# Changing a minibinder against a Mut7-C RNAse domain protein

The target is a bacterial Mut7-C RNAse domain-containing protein.

Target sequence: MRLISNLKFIVDNNVGKLAKWLRIMGYDTLFFNGSDDSGMIAIALAEDRVILTRDTQIIKRRVVTRGQLKAILIQSDEPERQMRQVIDSLNLDWQFKSFTICLECNQPLVERSKQQVKDLVPPYVFKTQSQYMECPACHRIYWRGTHWQAMTKKLGKFTKS

Starting binder sequence: QDDDDDDEDFREIMREVRRESAEDYRKDIRGIREEAEERGDSAEEFVEQLEQVFGLEALEDVEDFLAIFREDLSEEEIEALRARVAQ

Folding the sequences together gives this model.
């Protein structure tokens, strides 16, 4: 089953700022670290990823112009405008999928109970929070405290006036 | 690999985030301090909690944090925070 909310992305150095923000929104976003367009395109085709780029040569490729691969040409250098363009172009749900992807590893997070995080989070966090997620790869623990709420508030400003 | 992130661009946005939500951050700093004082935590134990709560992973993150919140910390705590991330 194919849903727009299951979109996956691949970004390059020209728009690398987007990767963490898209991961905050809950979208699987690969950062392409190579130097060749053909490598990025091959990954995007193999994994069904939308390319986000400022490189007009990628947009001109036949796989893109013939609709086999979706690519968005990012118009601005400013991260806020980049995010607005992506969200508007694809009608992304910036709130529904948040808190599900590791910001560093791009891995799906796993829910942890309060007992499972005992002694693994600061005492203040343990006392004040009830929902915890853990990255199975790097073991970073996330919670929806002030830091997370401030990031999502900023993200909301990208989409609204 | 995982250092493929554009850390400076993300830090730039995080500076704005901290600035825009500074009073909420200060409330957390006070809450963490109150708990630490009740436990008798050292300055190092207190700033370890700040590091974890606010995701201060590199010296640049610490300096950005201090640009806004230096007045909320003692000089001992500031030096302890810097020392932790310099390791």
């Amino acid at each position: 089953m194919r849903l727009i909310s299951n979109l996956k992305f691949i970004v390059d150095n020209n728009v690398g700022k987007l990767a963490k923000w898209l991961r905050i929104m809950g979208y699987d976003t690969l950062f392409f670290n190579g130097s060749d367009d053909s490598g990025m395109i091959a990954i995007a085709l193999a994994e069904d990823r939308v390319i986000l780029t400022r490189d007009t040569q990628i947009i001109k490729r036949r796989v893109v112009t013939r609709g086999q691969l979706k690519a968005i040409l990012i118009q601005s250098d400013e991260p806020e405008r980049q995010m607005r363009q992506v969200i508007d172009s694809l009608n992304l749900d910036w709130q529904f999928k948040s808190f599900t992807i590791c910001l560093e590893c791009n891995q799906p997070l796993v829910e942890r109970s309060k007992q499972q995080v005992k002694d693994l989070v600061p005492p203040y966090v343990f006392k004040t929070q009830s929902q915890y997620m853990e990255c199975p790869a790097c073991h970073r623990i996330y919670w929806r405290g002030t830091h997370w709420q401030a990031m999502t508030k900023k993200l909301g400003k990208f989409t609204k006036s | 690999q995982d250092d493929d992130d554009d850390d400076e661009d993300f830090r730039e946005i995080m500076r704005e985030v901290r600035r825009e939500s500074a009073e909420d951050y200060r409330k957390d700093i006070r809450g963490i301090r109150e708990e630490a004082e009740e436990r008798g935590d050292s300055a190092e134990e207190f700033v370890e909690q700040l590091e974890q709560v606010f995701g201060l992973e590199a010296l640049e993150d610490v300096e950005d944090f201090l640009a806004i919140f230096r007045e909320d910390l003692s000089e001992e705590e500031i030096e302890a925070l810097r020392a932790r991330v310099a390791q």

Every structure and binding outcome here is a computational prediction, not a laboratory measurement.

## 1. Positions 10, 20 and 31

The binder's Phe10 rests against target Lys20 and Trp21, Glu20 pairs with target Lys154 and Lys157, and Gly31 grazes target Tyr124. What happens if we change phenylalanine 10 to isoleucine, glutamate 20 to serine and glycine 31 to glutamate?

Predicted affinity decreases sharply, and no reliable pose emerges. Losing an aromatic ring and salt bridges may contribute, but the effects cannot be separated.

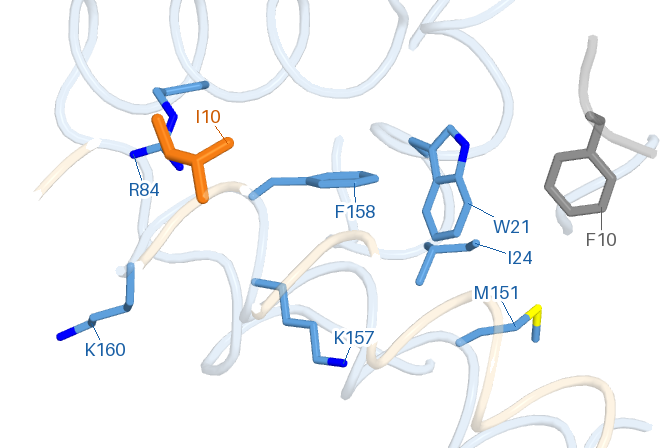
Phenylalanine 10 (gray) to isoleucine (orange), overlaid on the earlier pose, with target residues including Trp21 and Met151 in blue. Throughout, dashed lines are the polar contacts of just the one model drawn; the discussion ignores those that don't recur across predictions.

## 2. Positions 4 and 54

Binder Asp4 has no stable partner, and Phe54 only brushes target His147. Does it help to change aspartate 4 to leucine and phenylalanine 54 to tyrosine?

The candidate is about level by the score. Leu4 reaches target Phe31, apparently to little effect, while Tyr54 makes no lasting contact.

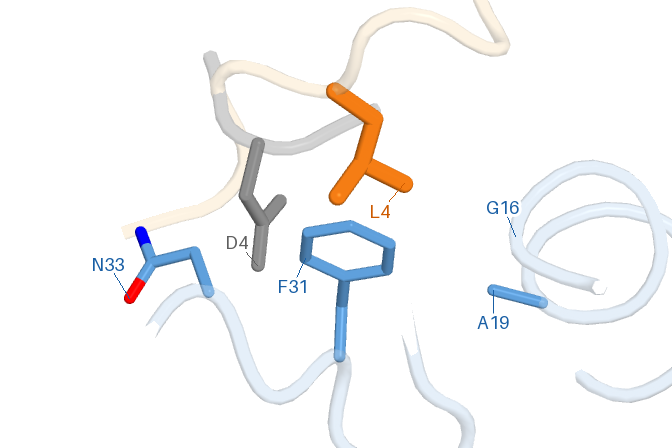
Aspartate 4 to leucine, with target Ala19 and Phe31.

## 3. Positions 1 and 2

Neither of the binder's first two residues holds the target. What about glutamine 1 to asparagine and aspartate 2 to asparagine?

Predicted affinity hardly moves, so we keep the starting design. Asn2 merely skims target Asn13, suggesting that this tip contributes little.

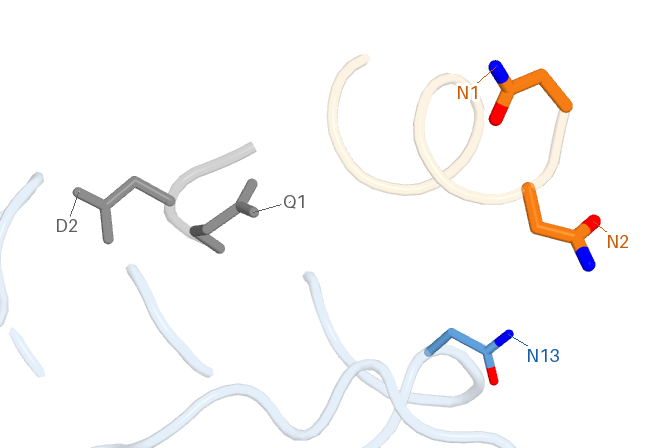
Glutamine 1 and aspartate 2 to asparagine, overlaid on the new pose, with target Asn13.

## 4. Positions 13 and 24

In the binder's first helix, Ile13 nestles against target Trp21, Pro79 and Lys154, while Asp24 grazes target Thr146. How do isoleucine 13 to leucine and aspartate 24 to phenylalanine fare?

This candidate is inferior by the score. Leu13 retains only Trp21, which binder Phe10 now loses, and Phe24 scarcely reaches the target. Isoleucine's branching may fit this patch better.

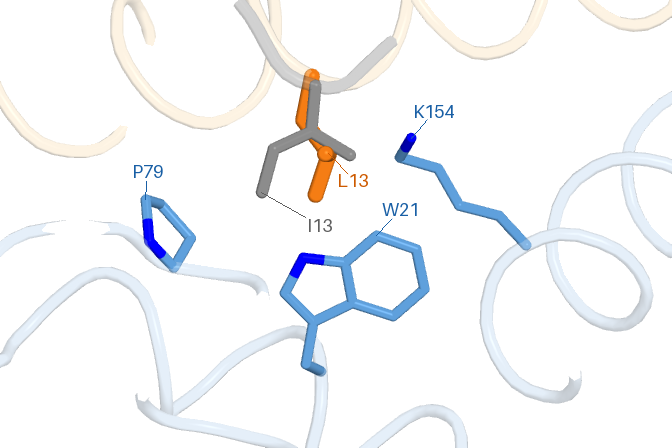
Isoleucine 13 to leucine, with target Trp21, Pro79 and Lys154.

## 5. Position 21

Binder Ser21 lightly touches target Ala150. What follows from changing serine 21 to asparagine?

Predicted affinity increases, making this the best design so far. Asn21 settles against Ala150 and hydrogen-bonds to target Lys153, probably because its amide reaches farther than serine's hydroxyl.

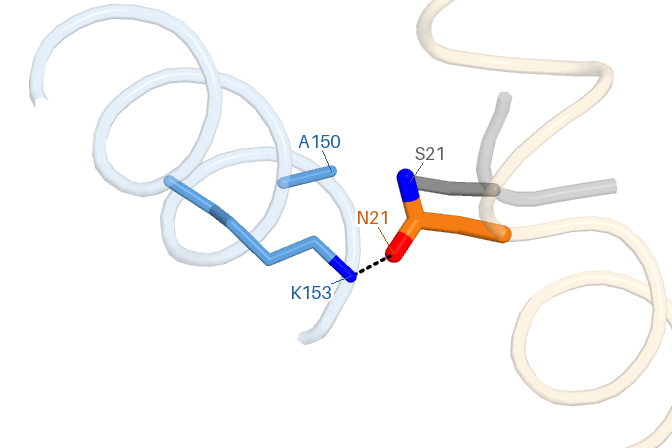
Serine 21 to asparagine, with target Ala150 and Lys153.

## 6. Positions 21 and 53

Binder Asn21 now holds target Ala150 and Lys153, and Val53, in the second helix, leans on target Pro122. What if we change asparagine 21 to valine and valine 53 to alanine?

The result is inferior by the score. Val21 keeps Ala150 but loses the hydrogen bond, Ala53 only brushes Pro122, and the pose shifts, loosening first-helix packing. Either change could be responsible.

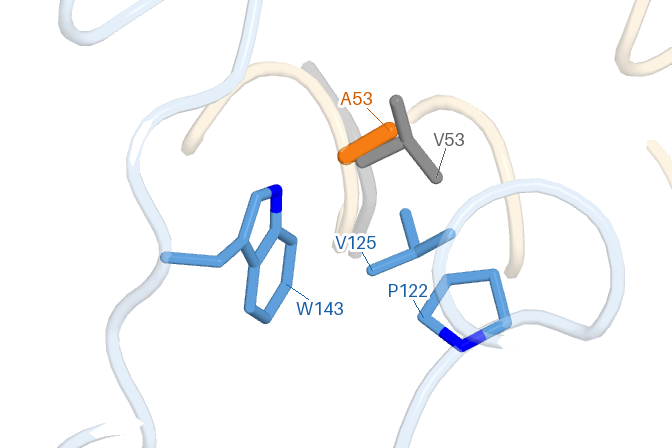
Valine 53 to alanine, with target Pro122, Val125 and Trp143.

## 7. Position 55

Gly55, in a binder loop, has no regular target partner. Does changing glycine 55 to methionine matter?

Predicted affinity is essentially unchanged, and glycine stays. Met55 does lie against target His147, but that contact alone seems insufficient.

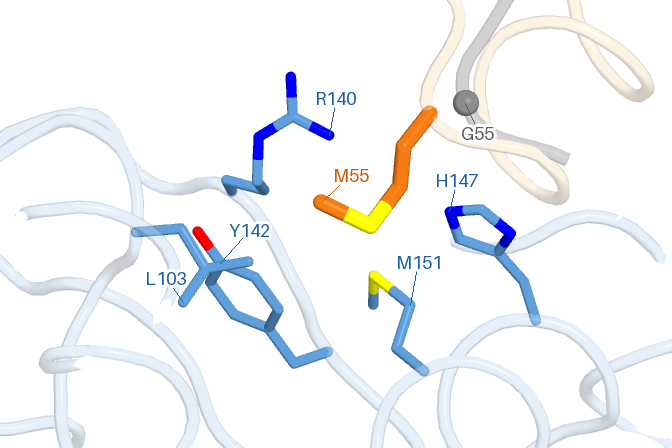
Glycine 55 to methionine, with target Tyr142 and His147.

## 8. Positions 1, 17 and 21

Binder Gln1 is free, Val17 touches target Ala150 and Lys154, and Asn21 bonds to target Lys153. Where do glutamine 1 to asparagine, valine 17 to isoleucine and asparagine 21 to serine leave us?

They leave us roughly level by the score and are not kept. Ser21 gives up the hydrogen bond, while Ile17 adds target Met151, perhaps offsetting the loss.

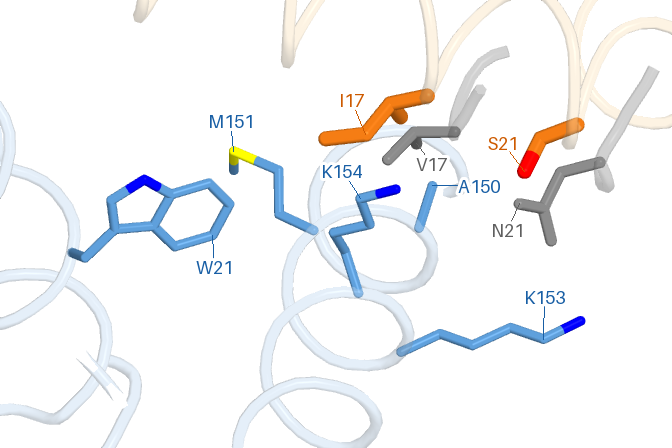
Valine 17 to isoleucine and asparagine 21 to serine, with target Ala150, Met151 and Lys153.

## 9. Positions 54, 60 and 61

Binder Phe54 skims target His147, while the third helix's Glu60 and Asp61 lack stable contacts. What do you expect from phenylalanine 54 to isoleucine, glutamate 60 to phenylalanine and aspartate 61 to asparagine?

Predicted affinity decreases. Ile54's backbone hydrogen-bonds to His147, and positions 60 and 61 remain unengaged. Binder Glu57 trades its salt bridge with target Arg140 for one with Lys20, possibly a poor exchange.

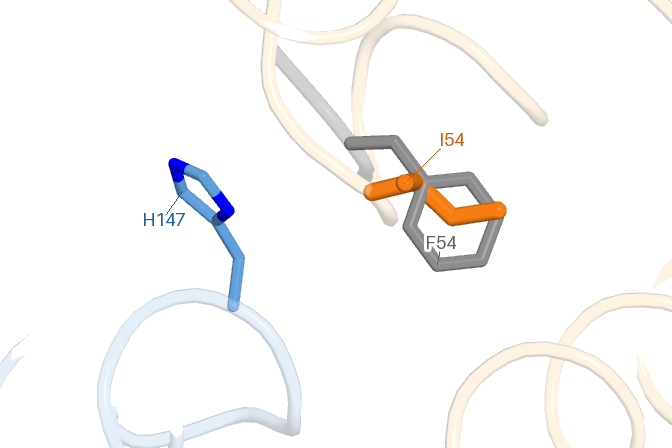
Phenylalanine 54 to isoleucine, with target His147.

## 10. Positions 10 and 49

Binder Phe10 lies against target Lys20 and Trp21, and Gln49 against target Pro122. How about phenylalanine 10 to tryptophan with glutamine 49 to histidine?

This candidate is superior by the score, and both changes carry forward. Trp10 adds target Met151, and His49 spans target Pro122 and Pro123. Both rings plausibly cover more nonpolar surface, though neither earns the credit alone.

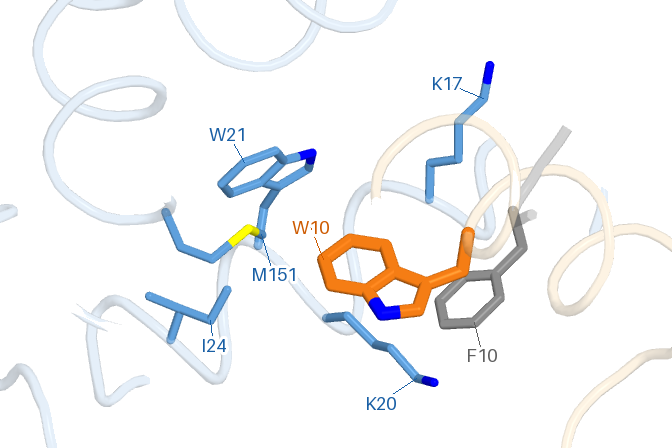
Phenylalanine 10 to tryptophan, overlaid on the new pose, with target Lys20, Trp21 and Met151.

## 11. Positions 17, 35 and 55

Binder Val17 meets target Ala150, Met151 and Lys154; Glu35 touches target Pro123 and pairs with Lys127; Gly55 is unengaged. What comes of valine 17 to isoleucine, glutamate 35 to valine and glycine 55 to methionine?

Predicted affinity holds about steady, so none is kept. Val35 swaps the salt bridge for packing on target Tyr124, and Met55 reaches target His147. However, Ile17 loses Ala150 and binder Trp10 loses Met151, so gains and losses may cancel.

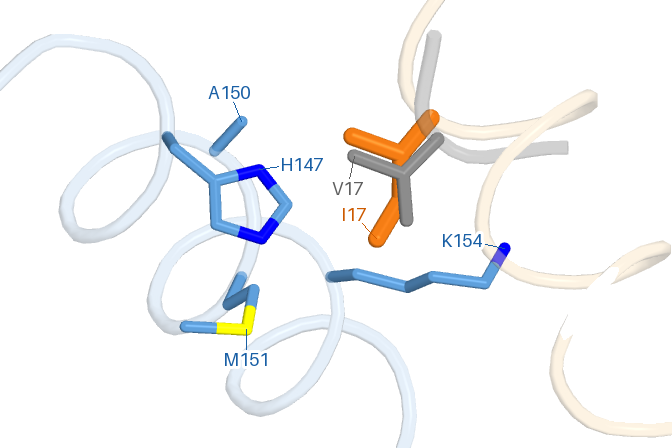
Valine 17 to isoleucine, with target Ala150, Met151 and Lys154.

## 12. Positions 49 and 52

Binder His49 covers target Pro122 and Pro123, and Gln52 also touches Pro122. Would these prolines prefer histidine 49 to methionine and glutamine 52 to leucine?

By the score, the pair is inferior. Both new residues touch Pro122, but Met49 and binder Glu35 lose Pro123. Shape may matter more here than hydrophobicity.

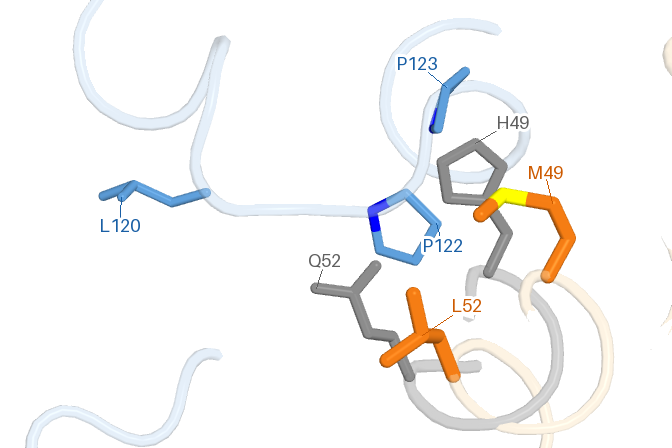
Histidine 49 to methionine and glutamine 52 to leucine, with target Pro122 and Pro123.

## 13. Positions 18, 35 and 55

Binder Arg18 and Gly55 lack steady partners, while Glu35 engages target Pro123 and Lys127. What if we combine arginine 18 to tyrosine, glutamate 35 to valine and glycine 55 to methionine?

Predicted affinity increases, and all three enter the best design so far. Val35 rests on target Pro123 and Tyr124, and Met55 on target His147, which Tyr18 just grazes. Binder Trp10 exchanges target Lys20 and Met151 for Leu18 and Pro79. Comparison with candidate 11 suggests that adding Tyr18 or keeping Val17 matters, although tyrosine's faint contact explains little.

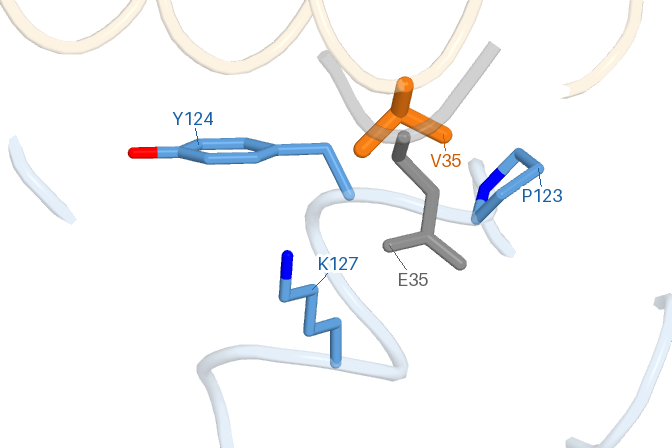
Glutamate 35 to valine, with target Pro123, Tyr124 and Lys127.

## 14. Positions 13 and 39

Binder Ile13 contacts target Trp21, Pro79, Lys154 and Phe158, and Arg39 lies on target Pro123. What is the effect of isoleucine 13 to valine and arginine 39 to glutamine?

The candidate is comparable by the score and is set aside. Val13 loses only Phe158, and Gln39 keeps Pro123. Valine branches like isoleucine, which may explain the tolerance.

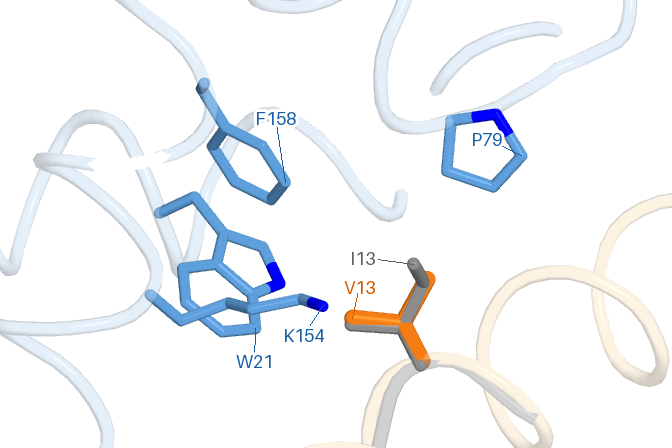
Isoleucine 13 to valine, with target Trp21, Pro79, Lys154 and Phe158.

## 15. Positions 25, 28 and 49

Binder Tyr25 hydrogen-bonds to target His147 and touches Thr146 and Ala150. Binder Asp28 bonds to target Tyr124 and Thr146, and His49 covers the two prolines. How do tyrosine 25 to threonine, aspartate 28 to tryptophan and histidine 49 to arginine perform?

The candidate is far inferior by the score and cannot be placed confidently on the target. Broken hydrogen bonds and tryptophan's bulk are plausible causes, but neither is isolated.

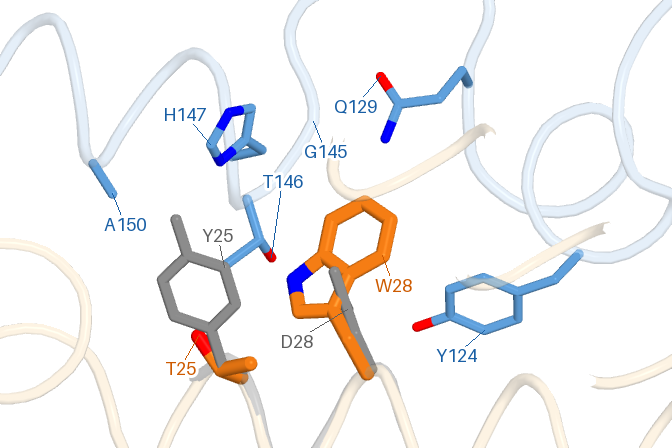
Aspartate 28 to tryptophan and tyrosine 25 to threonine, overlaid on the earlier pose, with target Tyr124, Thr146 and His147.

## What does this target want?

Candidate 13 is the best overall, far superior to the start by the score, with a confidently predicted interface.

Final binder sequence: QDDDDDDEDWREIMREVYRENAEDYRKDIRGIREVAEERGDSAEEFVEHLEQVFMLEALEDVEDFLAIFREDLSEEEIEALRARVAQ

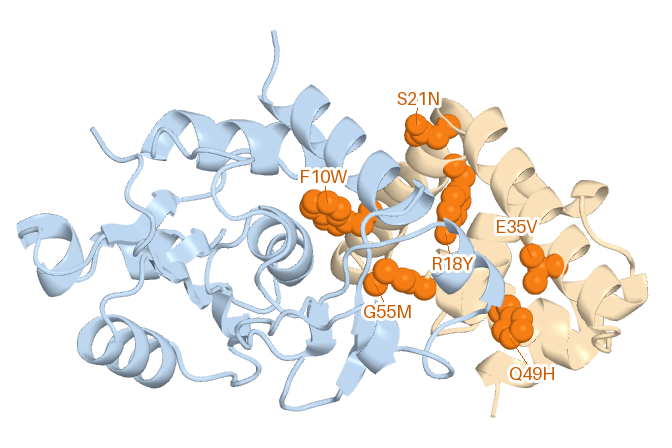
The final complex, with the target pale blue, the binder pale orange and side chains that differ from the start as orange spheres.

The predictions favor a first helix with a large aromatic at position 10 and a beta-branched residue at 13, both against target Trp21 and Pro79. Nonpolar Met14 and Val17 cover target Met151 and Ala150, respectively.

They also favor keeping the binder's polar partners: acids at 16 and 20 for target Lys154 and Lys157, and at 57 for target Arg140. Binder Asn21, Tyr25 and Asp28 supply hydrogen bonds to target Lys153, His147, Tyr124 and Thr146.

Around target Pro122, Pro123 and Tyr124, the preferred binder places Ile32, Val35, His49 and Val53, with Met55 against target His147. Val35 and Met55 improve the prediction only in the combination containing Tyr18.

The predictions argue against combinations that remove the ring at 10, 25 or 49, put leucine at 13, shrink Val53 or replace Asp28 with something bulky. An extra contact at the binder's tip brings no predicted gain.